# Fitting a Helical Minibinder to a Tyrosine-Rich Surface

A surface that mixes aromatic rings with charged groups poses a chemical problem: a binder must cover the rings without stranding the polar groups beside them. The target here, a carboxypeptidase regulatory-like domain-containing protein from Deinococcus, offered such a site, with tyrosines and a proline on β-strands among acidic and basic side chains.

Target sequence: MHQTPHSALALLALSLTAPALAGPAKSTPWVMTGVVRNAAGQPLEGVEVSAHNTVYYNVNVLARTDRQGRYRLDLPHEIGTWAPYATLKRSWGNQTFIFTVYPDDDSAFAARDGGVRDFVWRVQGNRGNGVLGQKVNVYYGGGDVDEDSCELTFTPVGPLIDGSTGKTFKRKCGPITDVAVGHYRISATHAPGGTPVPLEVKAEGQGAYADVTVGTFRETLYGIRMELSYRTPQK

Starting minibinder: PSEERIKKMEKFIKSMTKWLEKVAAKGDFELANVGLEHGMAVAKDDVGFTDEEVAIMRAVLEAVIARLKAEYEARQ

Predicted structure:
Amino acid sequence: MHQTPHSALALLALSLTAPALAGPAKSTPWVMTGVVRNAAGQPLEGVEVSAHNTVYYNVNVLARTDRQGRYRLDLPHEIGTWAPYATLKRSWGNQTFIFTVYPDDDSAFAARDGGVRDFVWRVQGNRGNGVLGQKVNVYYGGGDVDEDSCELTFTPVGPLIDGSTGKTFKRKCGPITDVAVGHYRISATHAPGGTPVPLEVKAEGQGAYADVTVGTFRETLYGIRMELSYRTPQK
Amino acid sequence: PSEERIKKMEKFIKSMTKWLEKVAAKGDFELANVGLEHGMAVAKDDVGFTDEEVAIMRAVLEAVIARLKAEYEARQ
Repeated sequence: MHQTPHSALALLALSLTAPALAGPAKSTPWVMTGVVRNAAGQPLEGVEVSAHNTVYYNVNVLARTDRQGRYRLDLPHEIGTWAPYATLKRSWGNQTFIFTVYPDDDSAFAARDGGVRDFVWRVQGNRGNGVLGQKVNVYYGGGDVDEDSCELTFTPVGPLIDGSTGKTFKRKCGPITDVAVGHYRISATHAPGGTPVPLEVKAEGQGAYADVTVGTFRETLYGIRMELSYRTPQK
Repeated sequence: PSEERIKKMEKFIKSMTKWLEKVAAKGDFELANVGLEHGMAVAKDDVGFTDEEVAIMRAVLEAVIARLKAEYEARQ
């Protein structure tokens, strides 16, 4: 004979005890664990995650993320605290770029307490007093340019380095920061008479100035850079 | 140099100075020096200033960089 009241209450209790949604995992003593994702929330495999001892110089432990973006670091029983770090490599053309990947929580922790540190790879945007995107060096290339009204337009061509779709943006002519690594169609205008008129542009690696150029990034002695120049039309 | 050449030089210096002011506002005097060399190459190879005209403009723009650097450092 079935006990229908207990079965009904058990079903209600089971629905009230439904598995918790994936949330922050509890820390495990002497272990750092977590997940590395891109900005779209997708897991990143092969990311190098490390814990750096904050007391002893060059005392670090390392792991790499699996296909689900997960990692585990067993921490030495050393005195001091441990700070989380991550880096990843990505191909860009015939180059390999190395990026720092930042944790949601960068605080150091005592190894005996353990730590859960999740990381997100972002290719632009603010972080602290700086920015995550790269610099574009923009040079004056000649002619009577109205520098106060000089403006560049950047239109992404294909995916950015993280696979995302970029947006068209505008910047004043001159040094630019916080640009995600990508290929861009670039044009420029100035408004000496109040109405915008085109300038010519040339990205590094292009043979001549044009109304539109395609620029991208390369490693330089000063970091990852895109370089271009602008001028009044010569025709 | 003729009056026409002087005016041409003054316009180039004005544009380079405006560019240098943008760079100096960010405190990037390494880029300012690189950009000066780029600008002098543009003056010679693309615009067609003589070596003497380029030397005059370089001296003026080096003084501009020195002034902008002193102003930036005074504000720190």

No affinity measurements support what follows, and structures and outcomes alike were computed predictions. The 76-residue binder met the target through its first two helices, and every residue numbered above 100 below belongs to the target. Each step applied swaps to the running best, initially the starting design.

## 1. Met16Arg + Lys18Tyr

In helix 1, Met16 rested against the target's Tyr140, while Lys18 lay along Glu147 and formed a salt bridge with Asp148. With Met16Arg + Lys18Tyr, predicted affinity decreased sharply, and the pair was dropped. No reliable binding pose emerged. Putting charge into a nonpolar contact and removing a salt bridge were both plausible causes.

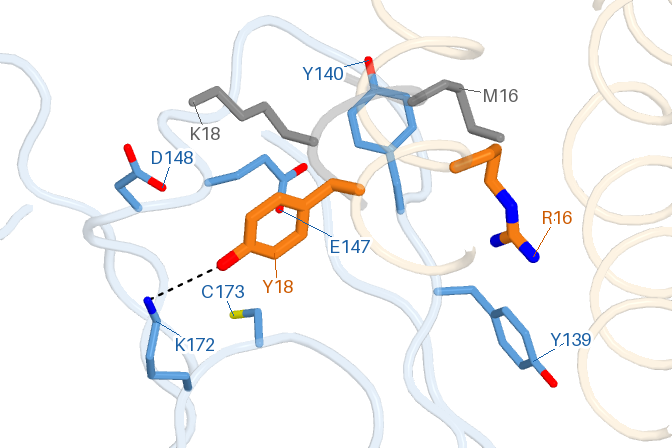
Met16Arg and Lys18Tyr, with old side chains in gray, new ones in orange, and target residues including Tyr140, Glu147 and Asp148 in blue. Each close-up shows one of several predicted models, with close polar atoms joined by dashes; a bond that most other predictions lack is treated as absent in the text.

## 2. Asp28Gly + Glu30Asp

The binder's loop residue Asp28 only grazed Lys135, whereas Glu30 in helix 2 leaned on Tyr222 and hydrogen-bonded to it. Shortening both was predicted to be damaging. Neither replacement held a steady contact, and Lys26 traded its packing against Pro175 for a hydrogen bond to that residue's backbone. Aspartate, one methylene shorter than glutamate, probably could not reach Tyr222.

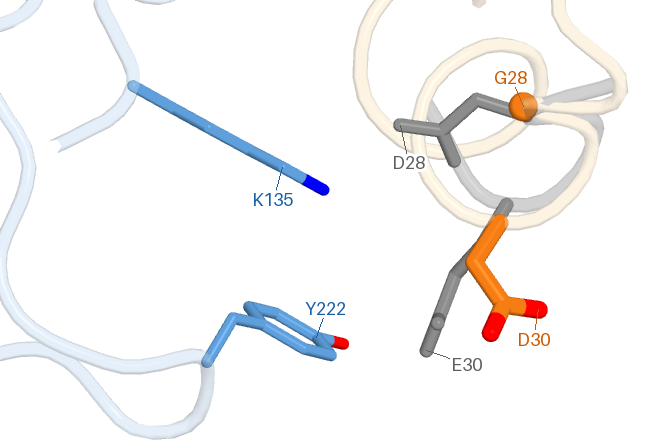
Asp28Gly and Glu30Asp with the target's Lys135 and Tyr222.

## 3. Met16Glu + Leu31Arg

These swaps put charges in place of Met16, which touched Tyr140, and Leu31 of helix 2, which sat against Asn137, Tyr139 and Pro175. Predicted affinity was far lower, and the binder could not be placed with confidence. Stripping water from either charged group may have cost more than these largely nonpolar contacts could repay.

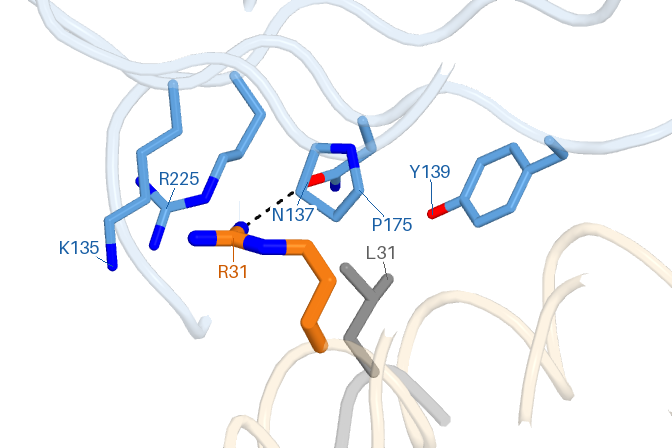
Leu31Arg with target residues including Asn137, Tyr139 and Pro175.

## 4. Glu30Leu + Gly35Tyr

Leucine replaced Glu30, the hydrogen-bonding partner of Tyr222, and tyrosine replaced Gly35, which just brushed Tyr139. The combination was predicted to be severely damaging and left the pose uncertain. Leucine's side chain cannot hydrogen-bond, and a ring where glycine had left space may have crowded Tyr139.

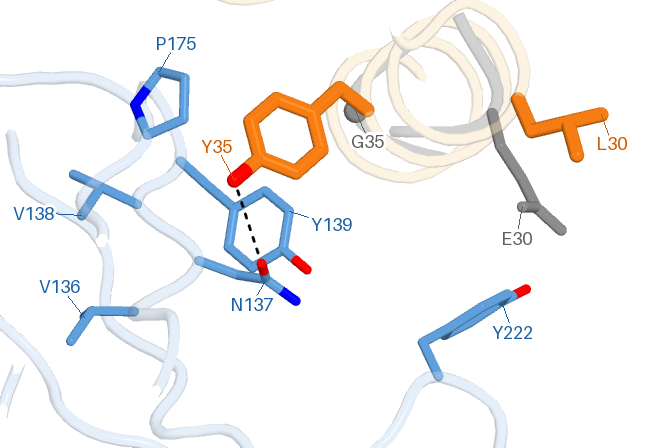
Glu30Leu and Gly35Tyr with target residues including Tyr139 and Tyr222.

## 5. Lys18Leu + Val42Ser

Before these swaps, Lys18 engaged the acidic pair Glu147 and Asp148, and Val42 in helix 2 touched Gly141. Predicted affinity decreased. Leu18 still met Glu147 but could not form the salt bridge, Ser42 hydrogen-bonded to the Gly141 backbone, and Lys26 lost its packing against Pro175. The new hydrogen bond apparently did not cover the losses.

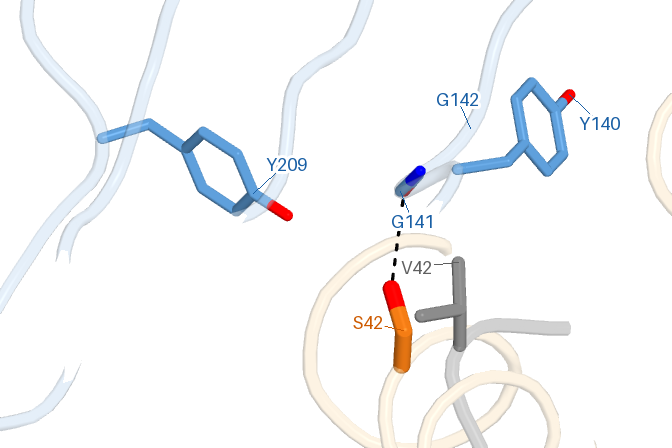
Val42Ser with the target's Tyr140, Gly141, Gly142 and Tyr209.

## 6. Phe12Arg + Glu30Leu

Phe12 in helix 1 lay against Tyr140, and Glu30 bonded to Tyr222. Exchanging them for arginine and leucine gave much lower predicted affinity, with no dependable model of the complex. The loss of the contact between aromatic rings, of the hydrogen bond, or of both could have been responsible.

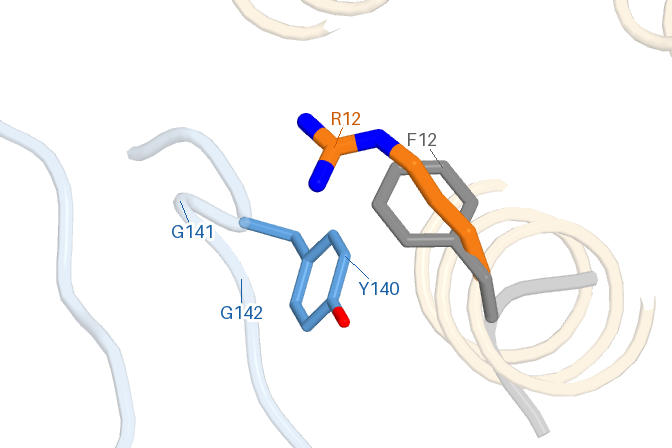
Phe12Arg with the target's Tyr140, Gly141 and Gly142.

## 7. Lys18Arg + Trp19Phe

Both swaps stayed within a chemical family. Lys18 had paired with Asp148, while Trp19 in helix 1 spanned Val138, Tyr139 and Tyr140 and hydrogen-bonded to the Val138 backbone. The step was predicted to be damaging. Arg18 touched Glu147 without a salt bridge, and Phe19 kept the tyrosines but lost Val138. Phenylalanine lacks tryptophan's ring NH, which likely explained part of the cost.

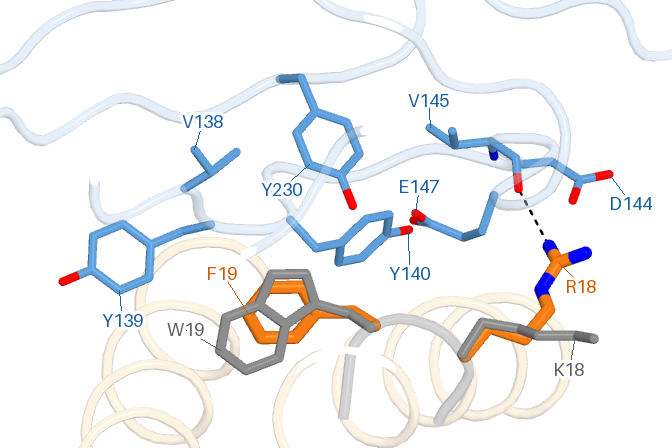
Lys18Arg and Trp19Phe with target residues including Val138, Tyr139, Tyr140 and Glu147.

## 8. Phe12Ile + Leu31Trp

This step removed the ring that Phe12 presented to Tyr140 and added a larger one where Leu31 met Asn137, Tyr139 and Pro175. Predicted affinity decreased steeply, so the starting design remained the running best. Without a trustworthy pose, crowding at position 31 and poorer coverage of Tyr140 were only possibilities.

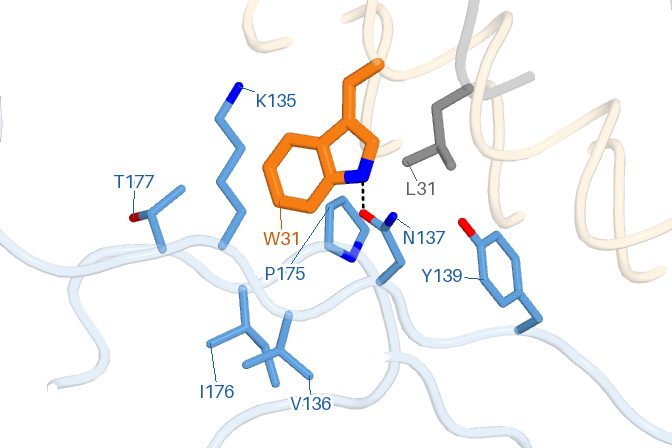
Leu31Trp with target residues including Asn137, Tyr139 and Pro175.

## 9. Ala24Gly + Leu31Met

Ala24 in helix 1 had no lasting target contact, while Leu31 sat against Asn137, Tyr139 and Pro175. Ala24Gly + Leu31Met was predicted to be strongly advantageous, and this design became the running best. Met31 retained leucine's partners and also reached Val138. Its flexible, unbranched chain may have followed the strand more closely, although a contribution from Gly24, still off the interface, could not be excluded.

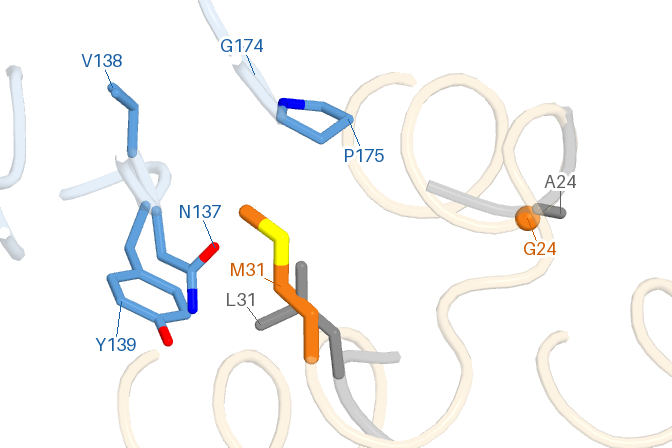
Ala24Gly and Leu31Met with target residues including Asn137, Val138, Tyr139 and Pro175.

## 10. Pro1Phe + Met31Asn

Phenylalanine replaced the terminal Pro1, which made no steady contact, and asparagine replaced Met31, which covered Asn137 through Tyr139 and Pro175. Predicted affinity was far lower than for the running best, and no convincing pose was found. Methionine's packing was presumably lost, but the outcome could not be assigned to either swap alone.

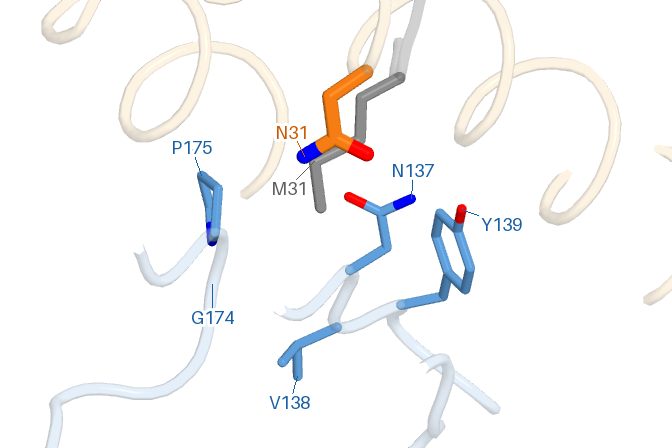
Met31Asn with target residues including Asn137, Val138, Tyr139 and Pro175.

## 11. Ser15Lys + Val34Tyr

Larger side chains replaced Ser15, beside Tyr140, and Val34, beside Tyr139. Predicted affinity decreased. In a shifted pose, Lys15 kept Tyr140, bonded to the Val145 backbone and formed a salt bridge with Glu147, while Tyr34 hydrogen-bonded to Arg218 and Glu227. However, packing was lost between Trp19 and Tyr230, Lys26 and Pro175, and Met31 and Val138. The added polar contacts seemed a poor exchange for that fit.

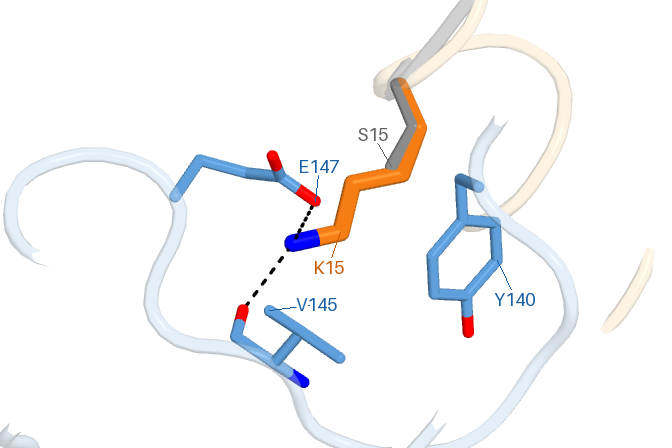
Ser15Lys with the target's Tyr140, Val145 and Glu147, the old binder overlaid on the new pose.

## 12. Trp19Phe + His38Arg

In the running best, Trp19 bonded to the Val138 backbone and touched Tyr139, Tyr140 and Tyr230, while His38 in helix 2 rested on Tyr139. Swapping both was predicted to be highly damaging. The binder moved, setting Phe19 against Tyr139, Gly174 and Pro175. Arg38 paired with Glu227 and Asp46 with Lys202, but Met16 left Tyr140 and Lys22 lost its salt bridge to Glu147. As in step 7, the missing tryptophan hydrogen bond was a likely factor.

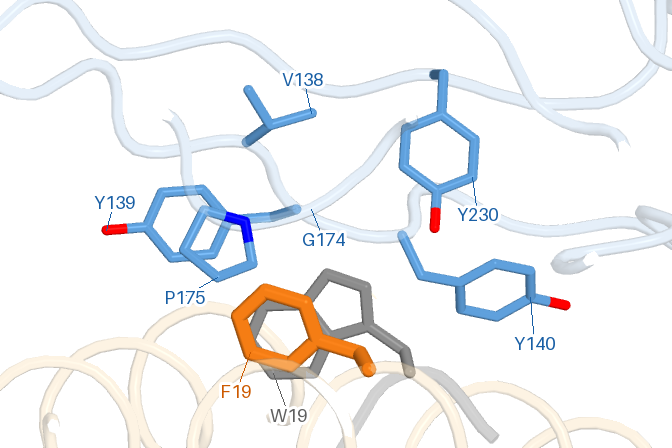
Trp19Phe with target residues including Val138, Tyr139, Pro175 and Tyr230.

## 13. Phe12Ile + Glu30Asp

Phe12 and Glu30, lying against Tyr140 and Tyr222 respectively, became isoleucine and aspartate. Much lower predicted affinity followed. Ile12 scarcely reached Tyr140, Asp30 had no stable partner, and Trp19 lost Tyr230, although Ser15 gained a hydrogen bond to the Val145 backbone. Both replacements appeared too short for their tyrosines.

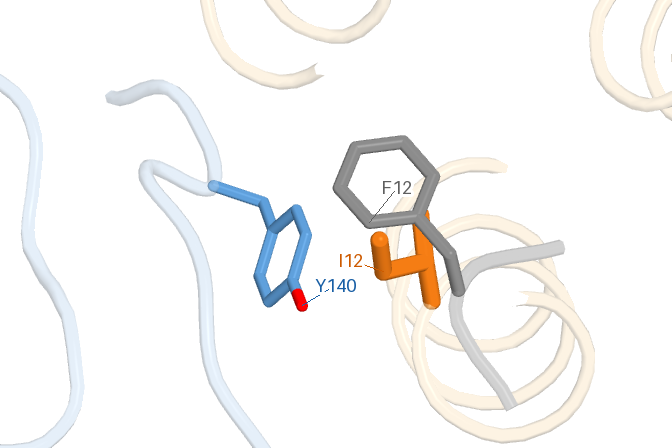
Phe12Ile with the target's Tyr140.

## 14. Phe12Tyr + Ser15Asp

Phe12 and Ser15 both contacted Tyr140, and the swaps added a hydroxyl to the first and a negative charge to the second. Predicted affinity decreased greatly, with the binder's placement unresolved. Asp15 may have been repelled by the target's Asp144 and Glu147, or the new hydroxyl may have lacked a partner.

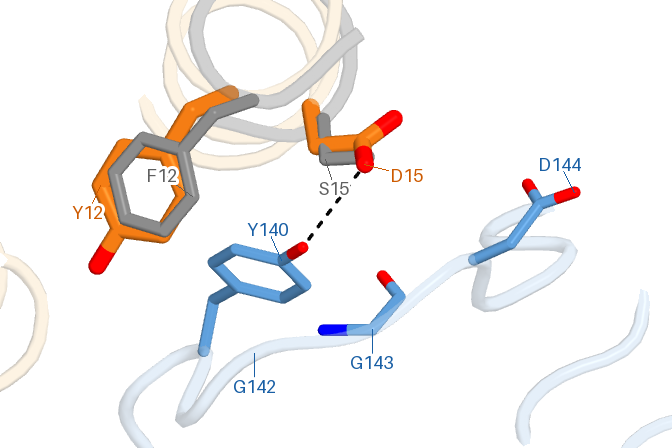
Phe12Tyr and Ser15Asp with the target's Tyr140, Gly142, Gly143 and Asp144.

## 15. Val23Ala + Met31Asn

Val23 in helix 1 touched Pro175, as did Met31, which also covered Asn137 through Tyr139. With Val23Ala + Met31Asn, predicted affinity increased, and both swaps joined Gly24 in the running best.

The pose shifted. Ala23 only skimmed Pro175, while Asn31 lay against Lys135 and hydrogen-bonded to Asn137 and Arg225. Lys11 gained Tyr140 and the Val145 backbone, and Trp19 gained Asn137, whereas Met16 and Trp19 left Tyr140 and Lys18 left Glu147. Because Met31Asn had also appeared in step 10, the accompanying swap evidently mattered. The smaller Ala23 may have let the binder settle where the amide found partners, or Phe1 may have caused the earlier loss.

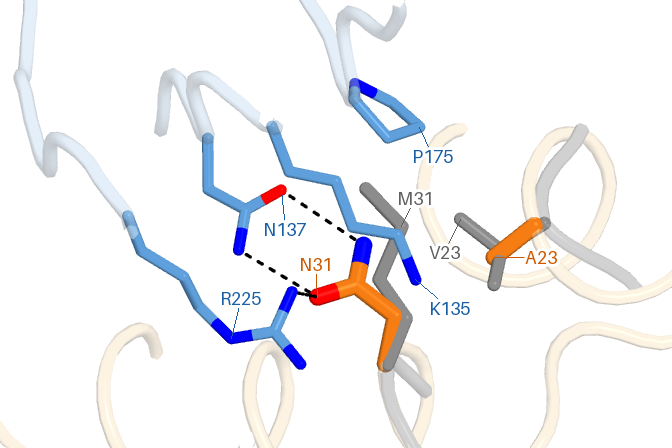
Val23Ala and Met31Asn with the target's Lys135, Asn137, Pro175 and Arg225, the old binder overlaid on the new pose.

## 16. Ser15Val + Trp19Met

Ser15 still adjoined Tyr140, and Trp19 now covered Asn137, Tyr139, Gly174 and Pro175 while keeping its bond to Val138. Introducing valine and methionine was predicted to be very damaging, and no secure pose resulted. Methionine offers neither a broad ring nor a side-chain hydrogen-bond donor, and β-branched valine suits helices poorly, so either could have contributed.

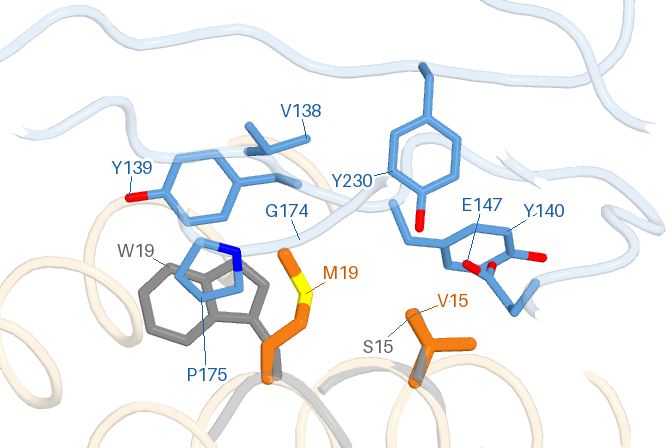
Ser15Val and Trp19Met with target residues including Val138, Tyr139, Tyr140 and Pro175.

## 17. Glu30Met + Val42Asn

By now Glu30 touched Tyr222 and formed a salt bridge with Arg225, while Val42 rested against Tyr139 and Ser229. Predicted affinity was far lower after these swaps, and the complex could not be modelled reliably. Removing the charge opposite Arg225 and placing an amide at a packing position were both possible reasons.

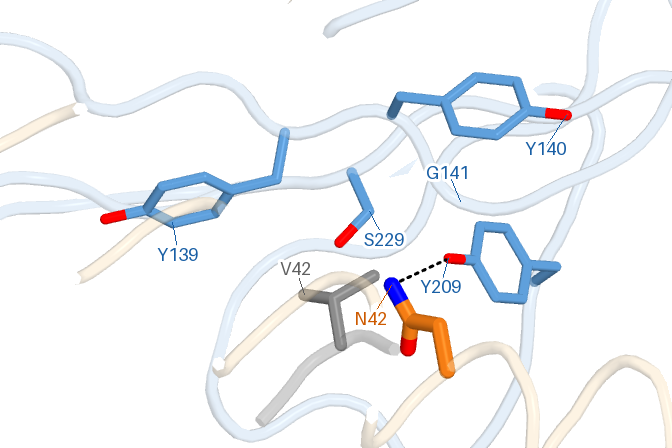
Val42Asn with target residues including Tyr139, Tyr209 and Ser229.

## 18. Glu30Asp + Asn31Asp

Aspartate replaced both Glu30, the partner of Tyr222 and Arg225, and Asn31, which hydrogen-bonded to Asn137 and Arg225. Predicted affinity decreased sharply, and the running best stood. Asp30 again made no steady contact. Asp31 formed a salt bridge with Lys135 but lost the amide's hydrogen bonds, and Lys11 lost Tyr140 and Val145. Complementary charge apparently could not substitute for reach and hydrogen-bond geometry.

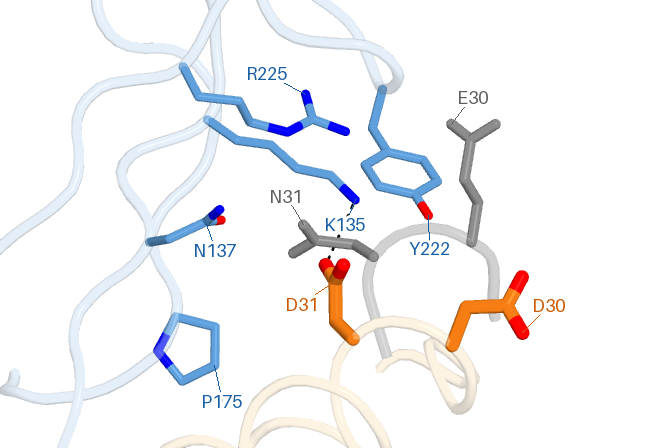
Glu30Asp and Asn31Asp with target residues including Lys135, Asn137, Tyr222 and Arg225.

## What this target wants from a binder

The best design came from step 15 and differed from the start by Val23Ala + Ala24Gly + Leu31Asn. Its predicted affinity was far higher than the starting design's, and its interface was modelled with confidence.

Final sequence: PSEERIKKMEKFIKSMTKWLEKAGAKGDFENANVGLEHGMAVAKDDVGFTDEEVAIMRAVLEAVIARLKAEYEARQ

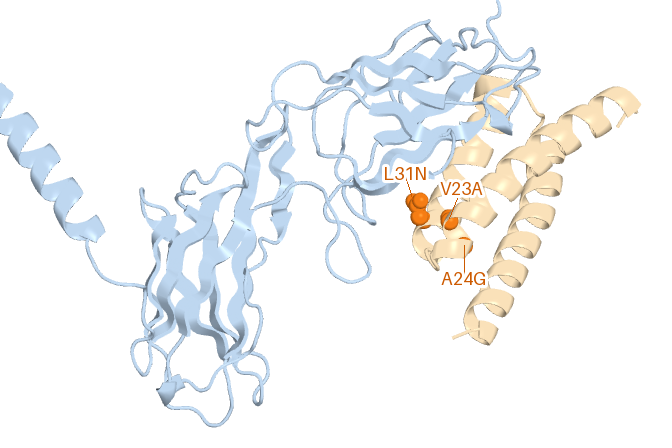
The whole final complex, with the target in pale blue, the binder in pale orange and side chains that differ from the start as orange spheres.

Because swaps came in pairs, preferences at single positions remained inferences. On binder helix 1, the predictions favored phenylalanine at 12 and a small serine at 15 against Tyr140, lysine at 18 opposite Asp148, and tryptophan at 19 to cover the strand and bond to the Val138 backbone.

On helix 2, they favored glutamate at 30, long enough to reach Tyr222 and Arg225, with Val34, His38 and Val42 against the target's tyrosines. Position 31 suited either flexible methionine for packing, introduced with Gly24, or asparagine for hydrogen bonding, introduced with Ala23. Salt bridges from Asp28 to Lys135 and from Asp46 to Lys202 also supported the final modelled interface.

The predictions disfavored pairs of swaps that replaced Phe12 or Trp19, shortened or neutralized Glu30, put charge at 16 or 31, or added bulky rings at 31, 34 or 35. Overall, they favored keeping the aromatic contacts intact and surrounding them with polar side chains of suitable length.